Substitutions in an antibody Fv modelled against KhpA

Target, the RNA-binding protein KhpA from unclassified Elusimicrobiota (possibly a single domain of it): MKEAMCYLLNNLLEKREQAEIEYEEQGSISRFKIKVDPADRGKIIGKDGKIIRSLRNIFSIVGRKNNKKVFIEIV

Starting antibody Fv: VH: QVQLVESGPEMRKPGESLKISCKTSGYPSKLVVYAWVRQLPGKGLQWMGIILPFFSLIRYHPSVQGHVTMSTDSSLTTAYLQWSSLKASDTGIYYCARGDIFEALPQGFASWGQGTLVTVSS VL: DIQLTQSPDSLAVSLGERATINCKSSQSLLDDQDDEYLLAWYQHKSGQPPKLLFFWASTRASGVSDRFSGSGSGTDFTLTIDNLQAEDVALYYCQHTFDLPYNFGQGTKLEIK

Backbone model:
């Protein structure tokens, strides 16, 4: 899942090298903590939150394949 | 403006195979999502399934699981819906939908094919 | 699986008046991480593909007249068409995108009275 998130973020971000992705699995829960350059924060959230909501939905579907509940936080 | 063009109307007998297609005018992208929706005679719209090629993920509605196969070509510009053995109850109109992975799932689909009429009768 | 029940199954409304279509979900469509309801509305006219009208219950899709509005929360959602026009004659469907499978409601037929 972390590699897929990295790929998706590379399609969104300008300063990709400054993105930090923490990924943790504990039991049935998977958590992403994503820190990006302030200039890119709007890109990962998107207009009216459309991008972050899409990411959460995408990884909800993908996580369900592996019996995981996925949480995504932008720090 | 992305256009989706579905293959033309099909007439078949029960037990025959069929593969219908949905081709986009857009450029290839790993980040595409396809869905199939049908309308059977006298019925409403029925969601059949979704394809997320980037994740190698296909999910079917339980009512068609094991009866149909959804796939894409290698360039991800054509989606397919396929039966190995048609039933008369498969008669209906089949729509494809396409979207960007960052838009389609929570928002639904803005781009649709014109529909493919499939008629299955003895 | 989440089921969507629309009401009424059909309705006839005079030109210029308001049409109201309801959709009820078998469970809440509230996303765990966001304050949005994962419900869409589609218009389907004979001989045409489905047309997205609203997503997230109340967000208008591009190219949709401001005579249309979507509302609701929890399990109860409403599509409203003000100042009804002849071109609004169609079947209307709600659909959820909360969890697979993404079921549609059974549809509501809107006619001119």
């Amino acid at each position: 899942m972390k590699e897929a998130m990295c790929y998706l973020l590379n399609n969104l971000l300008e300063k990709r090298e400054q993105a930090e992705i923490e990924y943790e699995e504990q039991g049935s829960i998977s958590r992403f903590k994503i820190k990006v350059d302030p200039a890119d924060r709007g890109k990962i959230i998107g207009k009216d939150g459309k991008i972050i909501r899409s990411l959460r939905n995408i990884f909800s579907i993908v996580g369900r394949k592996n019996n995981k509940k996925v949480f995504i936080e932008i720090v | 403006q992305v256009q989706l063009v579905e293959s033309g109307p099909e007439m078949r007998k029960p037990g025959e195979s069929l593969k219908i297609s949905c081709k986009t005018s857009g450029y290839p992208s790993k980040l595409v999502v396809y869905a199939w929706v049908r309308q059977l005679p006298g019925k409403g719209l029925q969601w059949m399934g979704i394809i997320l090629p980037f994740f190698s993920l296909i999910r079917y509605h339980p009512s068609v699981q094991g009866h149909v196969t959804m796939s894409t070509d290698s360039s991800l510009t054509t989606a397919y819906l396929q039966w190995s053995s048609l039933k008369a109850s498969d008669t209906g109109i089949y729509y494809c939908a396409r979207g960007d992975i960052f838009e389609a799932l929570p928002q639904g689909f803005a781009s649709w094919g014109q529909g493919t009429l499939v008629t299955v009768s003895s | 699986d989440i089921q969507l029940t629309q009401s009424p199954d059909s309705l006839a409304v005079s030109l210029g008046e308001r049409a109201t279509i309801n959709c009820k979900s078998s469970q809440s469509l509230l996303d765990d991480q966001d304050d949005e309801y994962l419900l869409a509305w589609y218009q389907h006219k004979s001989g045409q593909p489905p047309k997205l009208l609203f997503f997230w219950a109340s967000t208008r899709a591009s190219g949709v007249s401001d005579r249309f509005s979507g509302s609701g929360s929890g399990t109860d959602f409403t599509l409203t068409i003000d100042n009804l026009q002849a071109e609004d004659v169609a079947l209307y469907y709600c659909q959820h995108t909360f969890d697979l499978p993404y079921n549609f409601g059974q549809g509501t037929k809107l006619e001119i009275k």

Binder residues carry H: for the heavy chain or L: for the light chain and are numbered sequentially along each; target residues have no prefix. All structures and binding changes here were computed from predicted interfaces, and none was measured.

The site had two kinds of surface. The heavy-chain loops covered a hydrophobic, helical patch that included Ala4, Tyr7, Leu8, Leu12, Ile51, Leu55, Ile58, Ile61 and Val62. The light chain met a basic rim of Lys50, Arg53, Arg56 and Arg64 and reached the strand from Lys69 to Ile72. Each step altered the current lead, initially the starting design, and was compared with it.

Step 1 was H:Leu105His + L:Gln33Val, which ranked below the starting design for predicted binding. H:Leu105 had packed against Ile58 and Ile61, whereas the more polar histidine only grazed Ser54. L:Gln33 had hydrogen-bonded to Arg56 and the backbone of Val70 and Ile72, and rested on Phe71. Valine, short and nonpolar, kept only packing on Arg56. Either loss could explain the result.

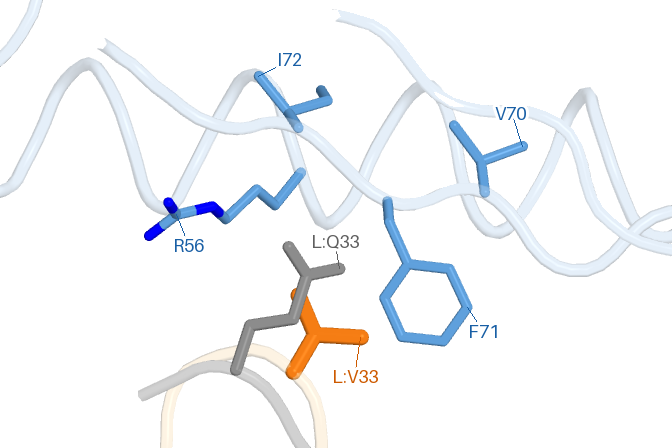
L:Gln33Val near Arg56 and Val70 to Ile72, with the old side chain gray, the new one orange and target residues blue. Here and below, any dashes link polar atoms that lie close in one sampled model; the discussion ignores those that don't recur across predictions.

Step 2, L:Asp34Tyr, destabilized the modelled complex. The aspartate had formed a salt bridge with Arg56 and lain against Arg53. Tyrosine merely packed on Arg56, and neighbouring L:Gln33 lost its bond to Ile72. A neutral ring was apparently a poor exchange for a negative charge between arginines.

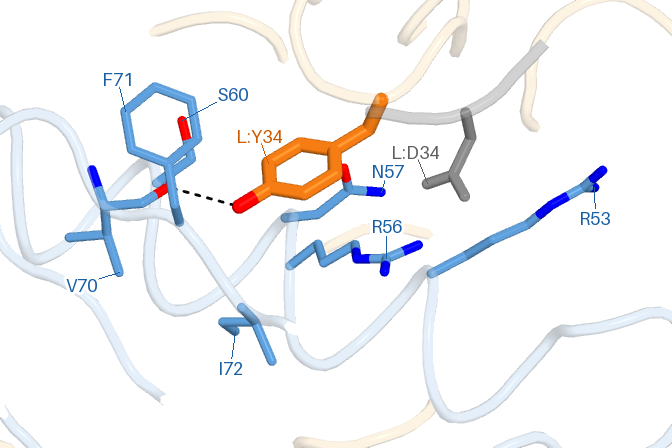
L:Asp34Tyr beside Arg53, Arg56 and the Val70 to Ile72 strand.

Step 3 introduced H:Leu57Phe, which according to the model increased binding. In CDR-H2, leucine had reached only Ile61; phenylalanine kept that contact and extended to Lys65. A lysine has a long hydrocarbon stem, so the larger ring probably found extra nonpolar surface to cover. The backbone of H:Leu105 also gained a hydrogen bond to Ser54. This variant became the current lead.

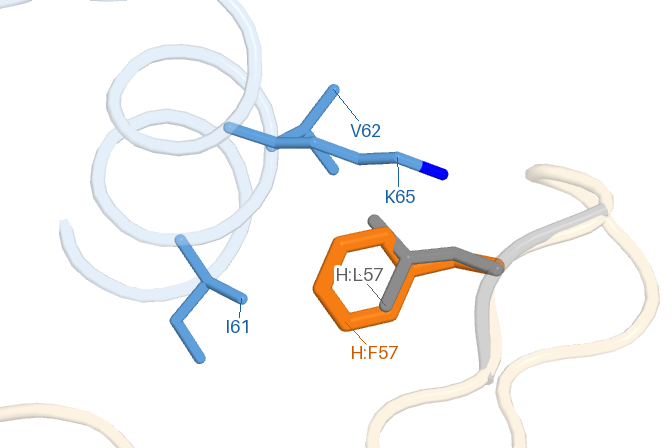
H:Leu57Phe with Ile61, Val62 and Lys65.

In step 4, L:Phe98Tyr left the Fv an about equally good binder in the prediction. This CDR-L3 phenylalanine had no lasting contact with the target, and tyrosine only brushed Arg64. The added hydroxyl seemed to find no partner, and the substitution was not kept.

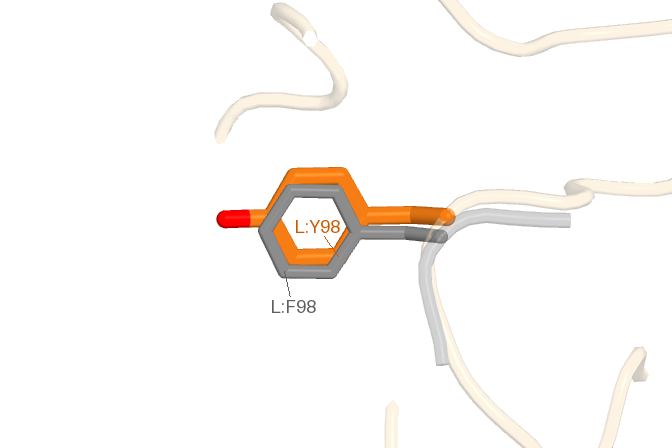
L:Phe98Tyr, with no target residue near enough to be drawn.

For step 5, H:Phe54Leu + L:Gln33Tyr, the interface was predicted to bind better. Leucine covered Ala4, Tyr7 and Leu8 as phenylalanine had, so that patch did not seem to require a ring. L:Tyr33 packed on Arg56 and Phe71 and hydrogen-bonded to the Ile72 backbone, replacing the glutamine's bonds to Arg56 and Val70. Tyrosine suits such a spot by offering both a flat face and a polar tip. Arg64 also gained a salt bridge from L:Asp32 and a backbone hydrogen bond from L:Phe98. The credit could not be divided, and both substitutions entered the current lead.

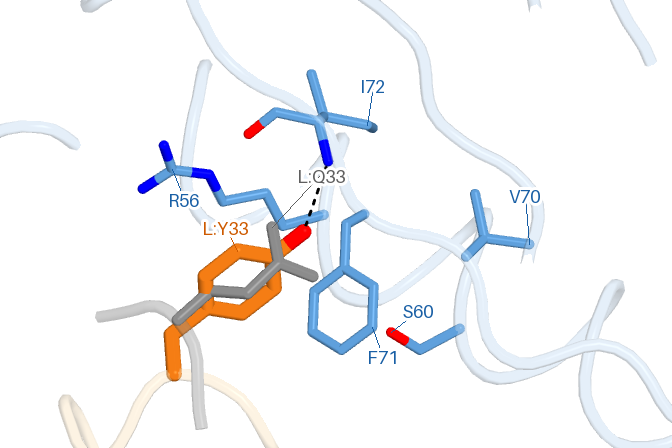
L:Gln33Tyr among Arg56, Ser60, Val70, Phe71 and Ile72.

Step 6, H:Leu31Ser + L:Asp31Phe, ranked about level with the current lead for computed binding. H:Leu31 had packed on Tyr7 and Asn11, while the small serine scarcely reached Tyr7 and Leu8. L:Asp31 had made no regular contact; phenylalanine lay against Arg56, Asn57 and Ser60, but the bridge from L:Asp32 to Arg64 disappeared. Gains and losses may have cancelled, and neither substitution was kept.

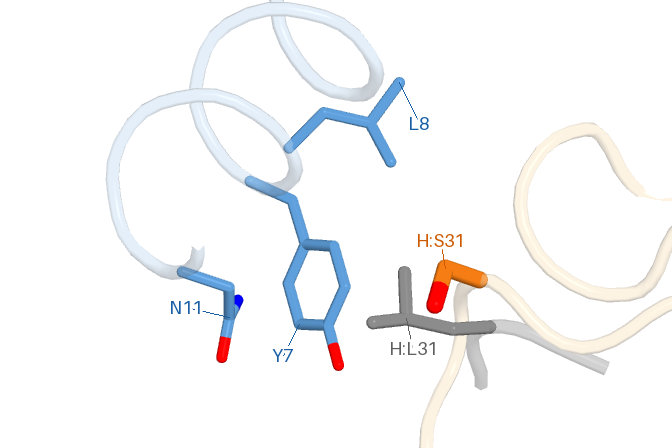
H:Leu31Ser facing Tyr7, Leu8 and Asn11.

Step 7, H:Leu31Ser + H:Phe102Leu, left the predicted stability of the complex essentially unchanged. Serine again made only glancing contact. In CDR-H3, H:Phe102 had sat among Leu8, Leu12, Ile51 and Leu55. Leucine shifted to Leu12, Leu55 and Ile58 and preserved the backbone hydrogen bond to Ser54, suggesting that this hydrophobic pocket accepted a smaller occupant. The current lead stood.

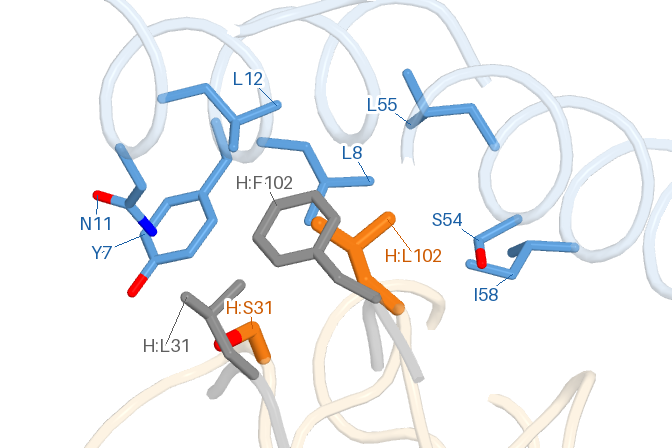
H:Phe102Leu and H:Leu31Ser with Tyr7, Leu8, Asn11, Leu12, Ser54, Leu55 and Ile58.

Step 8 tried H:Phe102Tyr + L:Asp32Glu, which the model found to leave binding largely unaffected. Tyrosine retained the phenylalanine's contacts and added a hydrogen bond to the Leu8 backbone. Glutamate kept the Arg64 salt bridge but gave up packing on Lys69, while H:Arg59 came close to the like-charged Lys65. These conservative exchanges brought no net benefit and were set aside.

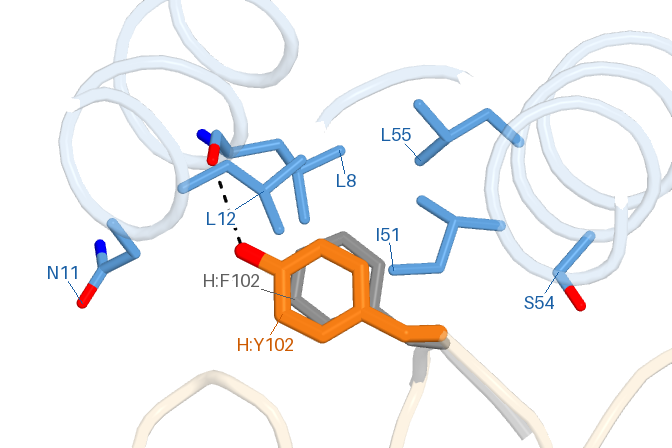
H:Phe102Tyr among Leu8, Asn11, Leu12, Ile51, Ser54 and Leu55.

In step 9, H:Phe55Leu made the Fv a weaker predicted binder. The ring had spanned Ala4, Ile58, Phe59 and Val62, joining separate helices of the target. Leucine touched only Ala4 and Leu8, and H:Lys30 and H:Leu31 lost their packing on Tyr7. The exchange accepted at H:54 thus did not transfer next door, probably because this position needed the ring's reach.

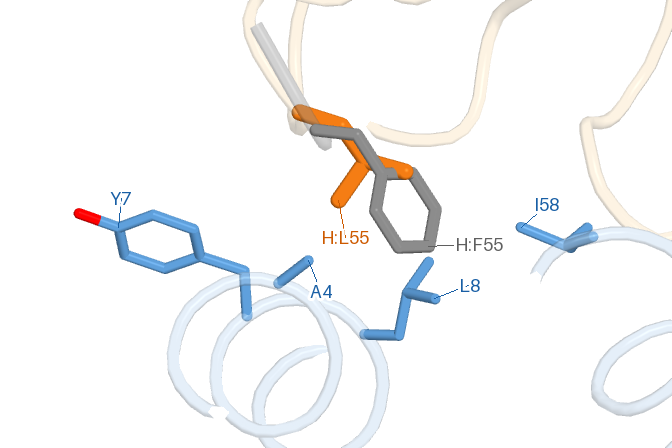
H:Phe55Leu near Ala4, Tyr7, Leu8 and Ile58, with the old binder superimposed on the new pose.

For step 10, L:Tyr33Phe + L:Leu38Ala, the computed interface bound worse. Without the hydroxyl, residue L:33 lost its bond to Ile72 and its packing on Phe71, keeping only Arg56. L:Leu38 had just skimmed Asn57, and alanine made no stable contact. The hydroxyl was the more obvious loss, although the leucine might have supported its loop.

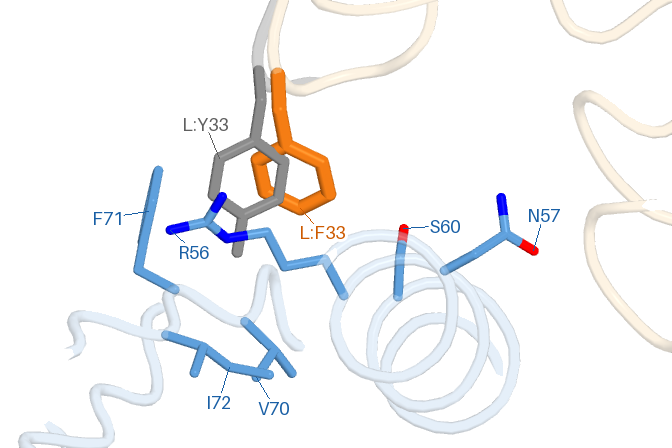
L:Tyr33Phe near Arg56, Asn57, Ser60 and Val70 to Ile72.

Step 11, H:Leu54Tyr + H:Pro106Thr, ranked far below the current lead for predicted binding. Tyrosine held Ala4 and Tyr7 but lost Leu8, while threonine touched Asn57 as proline had. Farther away, L:Asp32 and L:Phe98 lost their bonds to Arg64. Since phenylalanine had fitted at H:54, an awkward hydroxyl or a CDR-H3 loop deprived of its rigid proline seemed likelier causes than the ring itself.

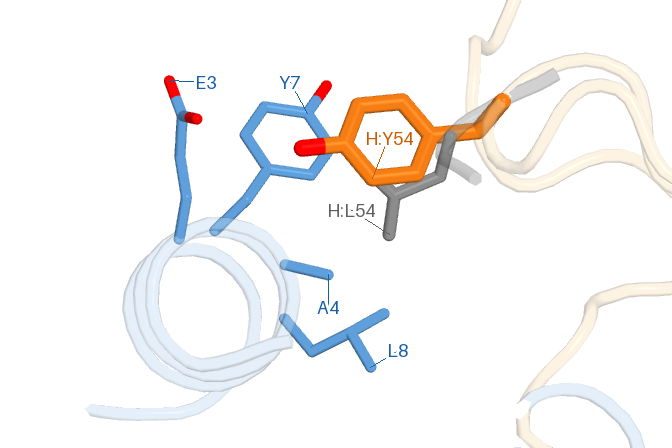
H:Leu54Tyr beside Glu3, Ala4, Tyr7 and Leu8.

Step 12, H:Phe102Glu + L:Asp35Ile, left the modelled complex about as stable as before. Glutamate kept only Leu12 from the pocket and lost the backbone bond to Ser54. Isoleucine replaced a salt bridge to Arg53 with a faint touch. The contacts did not explain why such losses cost so little. Neither substitution was carried forward.

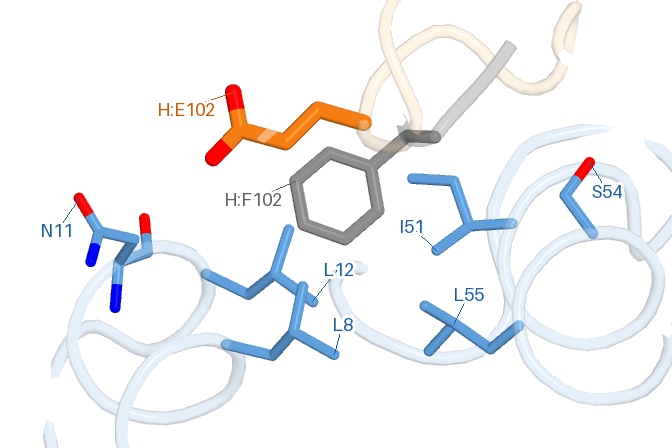
H:Phe102Glu with Leu8, Asn11, Leu12, Ile51, Ser54 and Leu55.

Step 13 combined H:Phe102Leu + H:Ala104Gly, and according to the model binding increased. Leucine packed on Leu8, Leu12 and Ile51, giving up Leu55 and the bond to Ser54. The H:Leu105 backbone now bonded to Ser54, and H:Leu31 regained Leu8. Neither alanine nor glycine at H:104 held a contact. Glycine's flexibility may have let the loop settle, especially as H:Phe102Leu had brought no gain with a different partner, but it was never tested alone. Both joined the current lead.

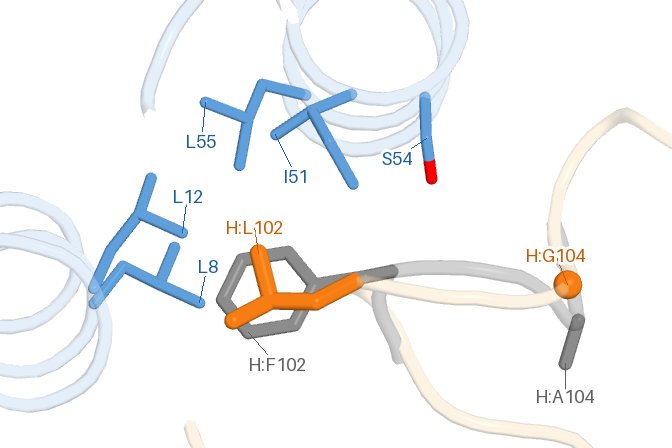
H:Phe102Leu and H:Ala104Gly near Leu8, Leu12, Ile51, Ser54 and Leu55.

In step 14, L:Asp31Phe on its own left the Fv a weaker binder in the model. Where aspartate had made no lasting contact, the ring again packed on Arg56, Asn57 and Ser60. However, L:Asp32 again lost its Arg64 bridge, H:Leu105 its Ser54 bond and H:Ile101 its contact with Leu8. The new packing apparently came at the expense of existing interactions, so more contact at one position did not mean a better interface.

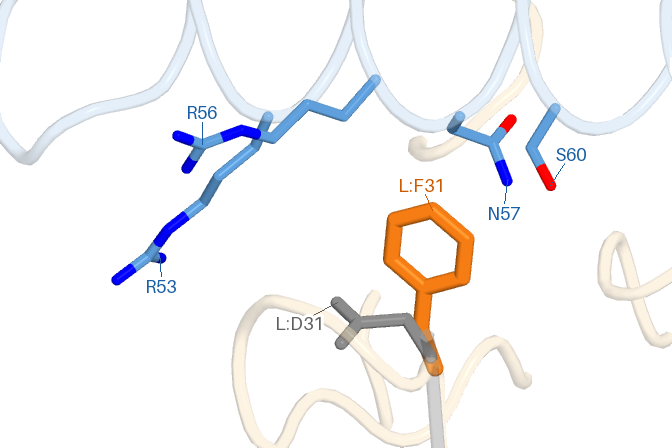
L:Asp31Phe against Arg53, Arg56, Asn57 and Ser60.

For step 15, H:Leu54Gly + L:Tyr33Trp, the interface was predicted to bind far worse. Glycine abandoned Ala4 and Leu8 and hardly met Tyr7, while H:Phe55 lost Val62 and H:Phe57 lost Lys65. Tryptophan packed on Arg56, Val70 and Phe71, but hydrogen-bonded to Ser60 instead of the Ile72 backbone. Stripping a hydrophobic side chain from CDR-H2 plausibly did much of the damage, though the bulkier ring may have contributed.

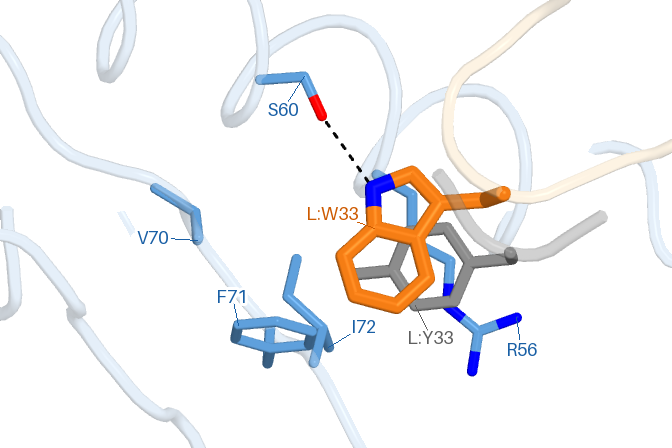
L:Tyr33Trp among Arg56, Ser60, Val70, Phe71 and Ile72.

Step 16, H:Pro106Gly + L:Asp31Phe, ranked lower than the current lead for computed binding. Proline had rested on Ser54 and Asn57; glycine only grazed Asn57. The phenylalanine repeated its packing on Arg56, Asn57 and Ser60, and bonds to Arg64 and Ser54 were again lost. Because L:Asp31Phe alone had already lowered predicted binding, the glycine's share was uncertain.

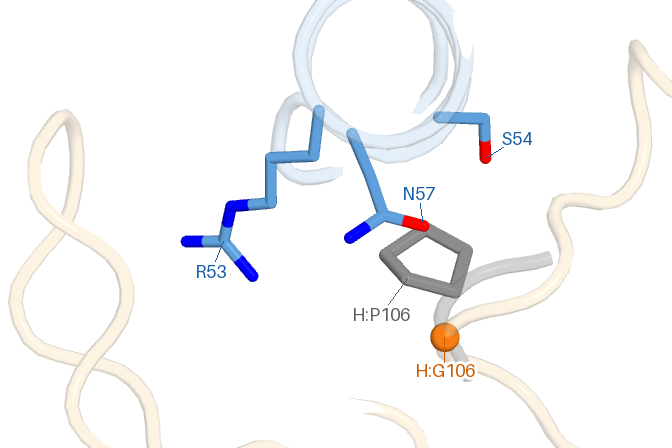
H:Pro106Gly near Arg53, Ser54 and Asn57.

Step 17, H:Lys30Tyr + L:Asp99Gln, destabilized the predicted complex. Tyrosine packed on Tyr7 just as lysine had. Glutamine still lay against Arg64 but could not form the aspartate's salt bridge, and backbone bonds from L:Leu100 to Lys65 and H:Leu105 to Ser54 vanished. The missing charge was the simplest explanation, though it was not isolated.

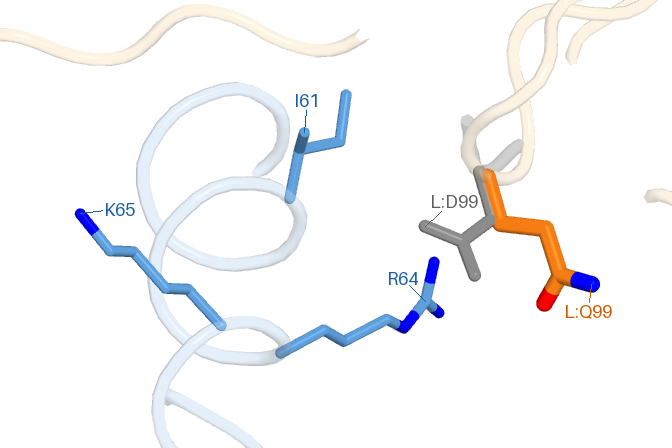
L:Asp99Gln with Ile61, Arg64 and Lys65.

The best design overall came from step 13 and carried H:Phe54Leu + H:Leu57Phe + H:Phe102Leu + H:Ala104Gly + L:Gln33Tyr. It ranked far above the start for predicted binding, and its interface was modelled with confidence.

Final design: VH: QVQLVESGPEMRKPGESLKISCKTSGYPSKLVVYAWVRQLPGKGLQWMGIILPLFSFIRYHPSVQGHVTMSTDSSLTTAYLQWSSLKASDTGIYYCARGDILEGLPQGFASWGQGTLVTVSS VL: DIQLTQSPDSLAVSLGERATINCKSSQSLLDDYDDEYLLAWYQHKSGQPPKLLFFWASTRASGVSDRFSGSGSGTDFTLTIDNLQAEDVALYYCQHTFDLPYNFGQGTKLEIK

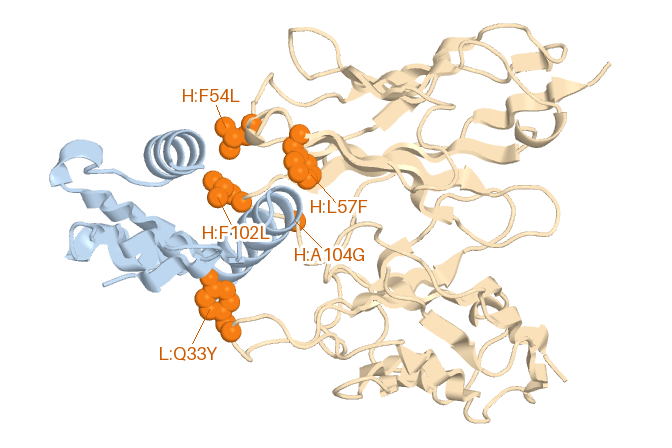
The whole final complex, with the target pale blue, the binder pale orange and side chains that differ from the start as orange spheres.

On the helical patch, the predictions favored hydrophobic side chains of suitable size: leucine at H:54 over Ala4, Tyr7 and Leu8, phenylalanine at H:55 reaching Ile58, Phe59 and Val62, and phenylalanine at H:57 extending to Lys65. CDR-H3 did best with leucine at H:102 and glycine at H:104, alongside the original H:Leu105 and H:Pro106, although H:102 tolerated quite different residues.

On the basic rim, the predictions favored keeping acidic partners, with L:Asp32 and L:Asp99 at Arg64 and L:Glu36, never varied, at Arg53. L:Asp34 was also worth keeping, though its Arg56 bridge was not seen in the final model. At L:33 they favored tyrosine, which both packed on Arg56 and Phe71 and bonded to the strand backbone.

The predictions argued against shrinking H:55 or placing a ring at L:31 or L:34. On the weaker evidence of paired substitutions, they also disfavored glycine or tyrosine at H:54, replacing H:Leu105 or H:Pro106, valine, phenylalanine or tryptophan at L:33, and removing the charge at L:99.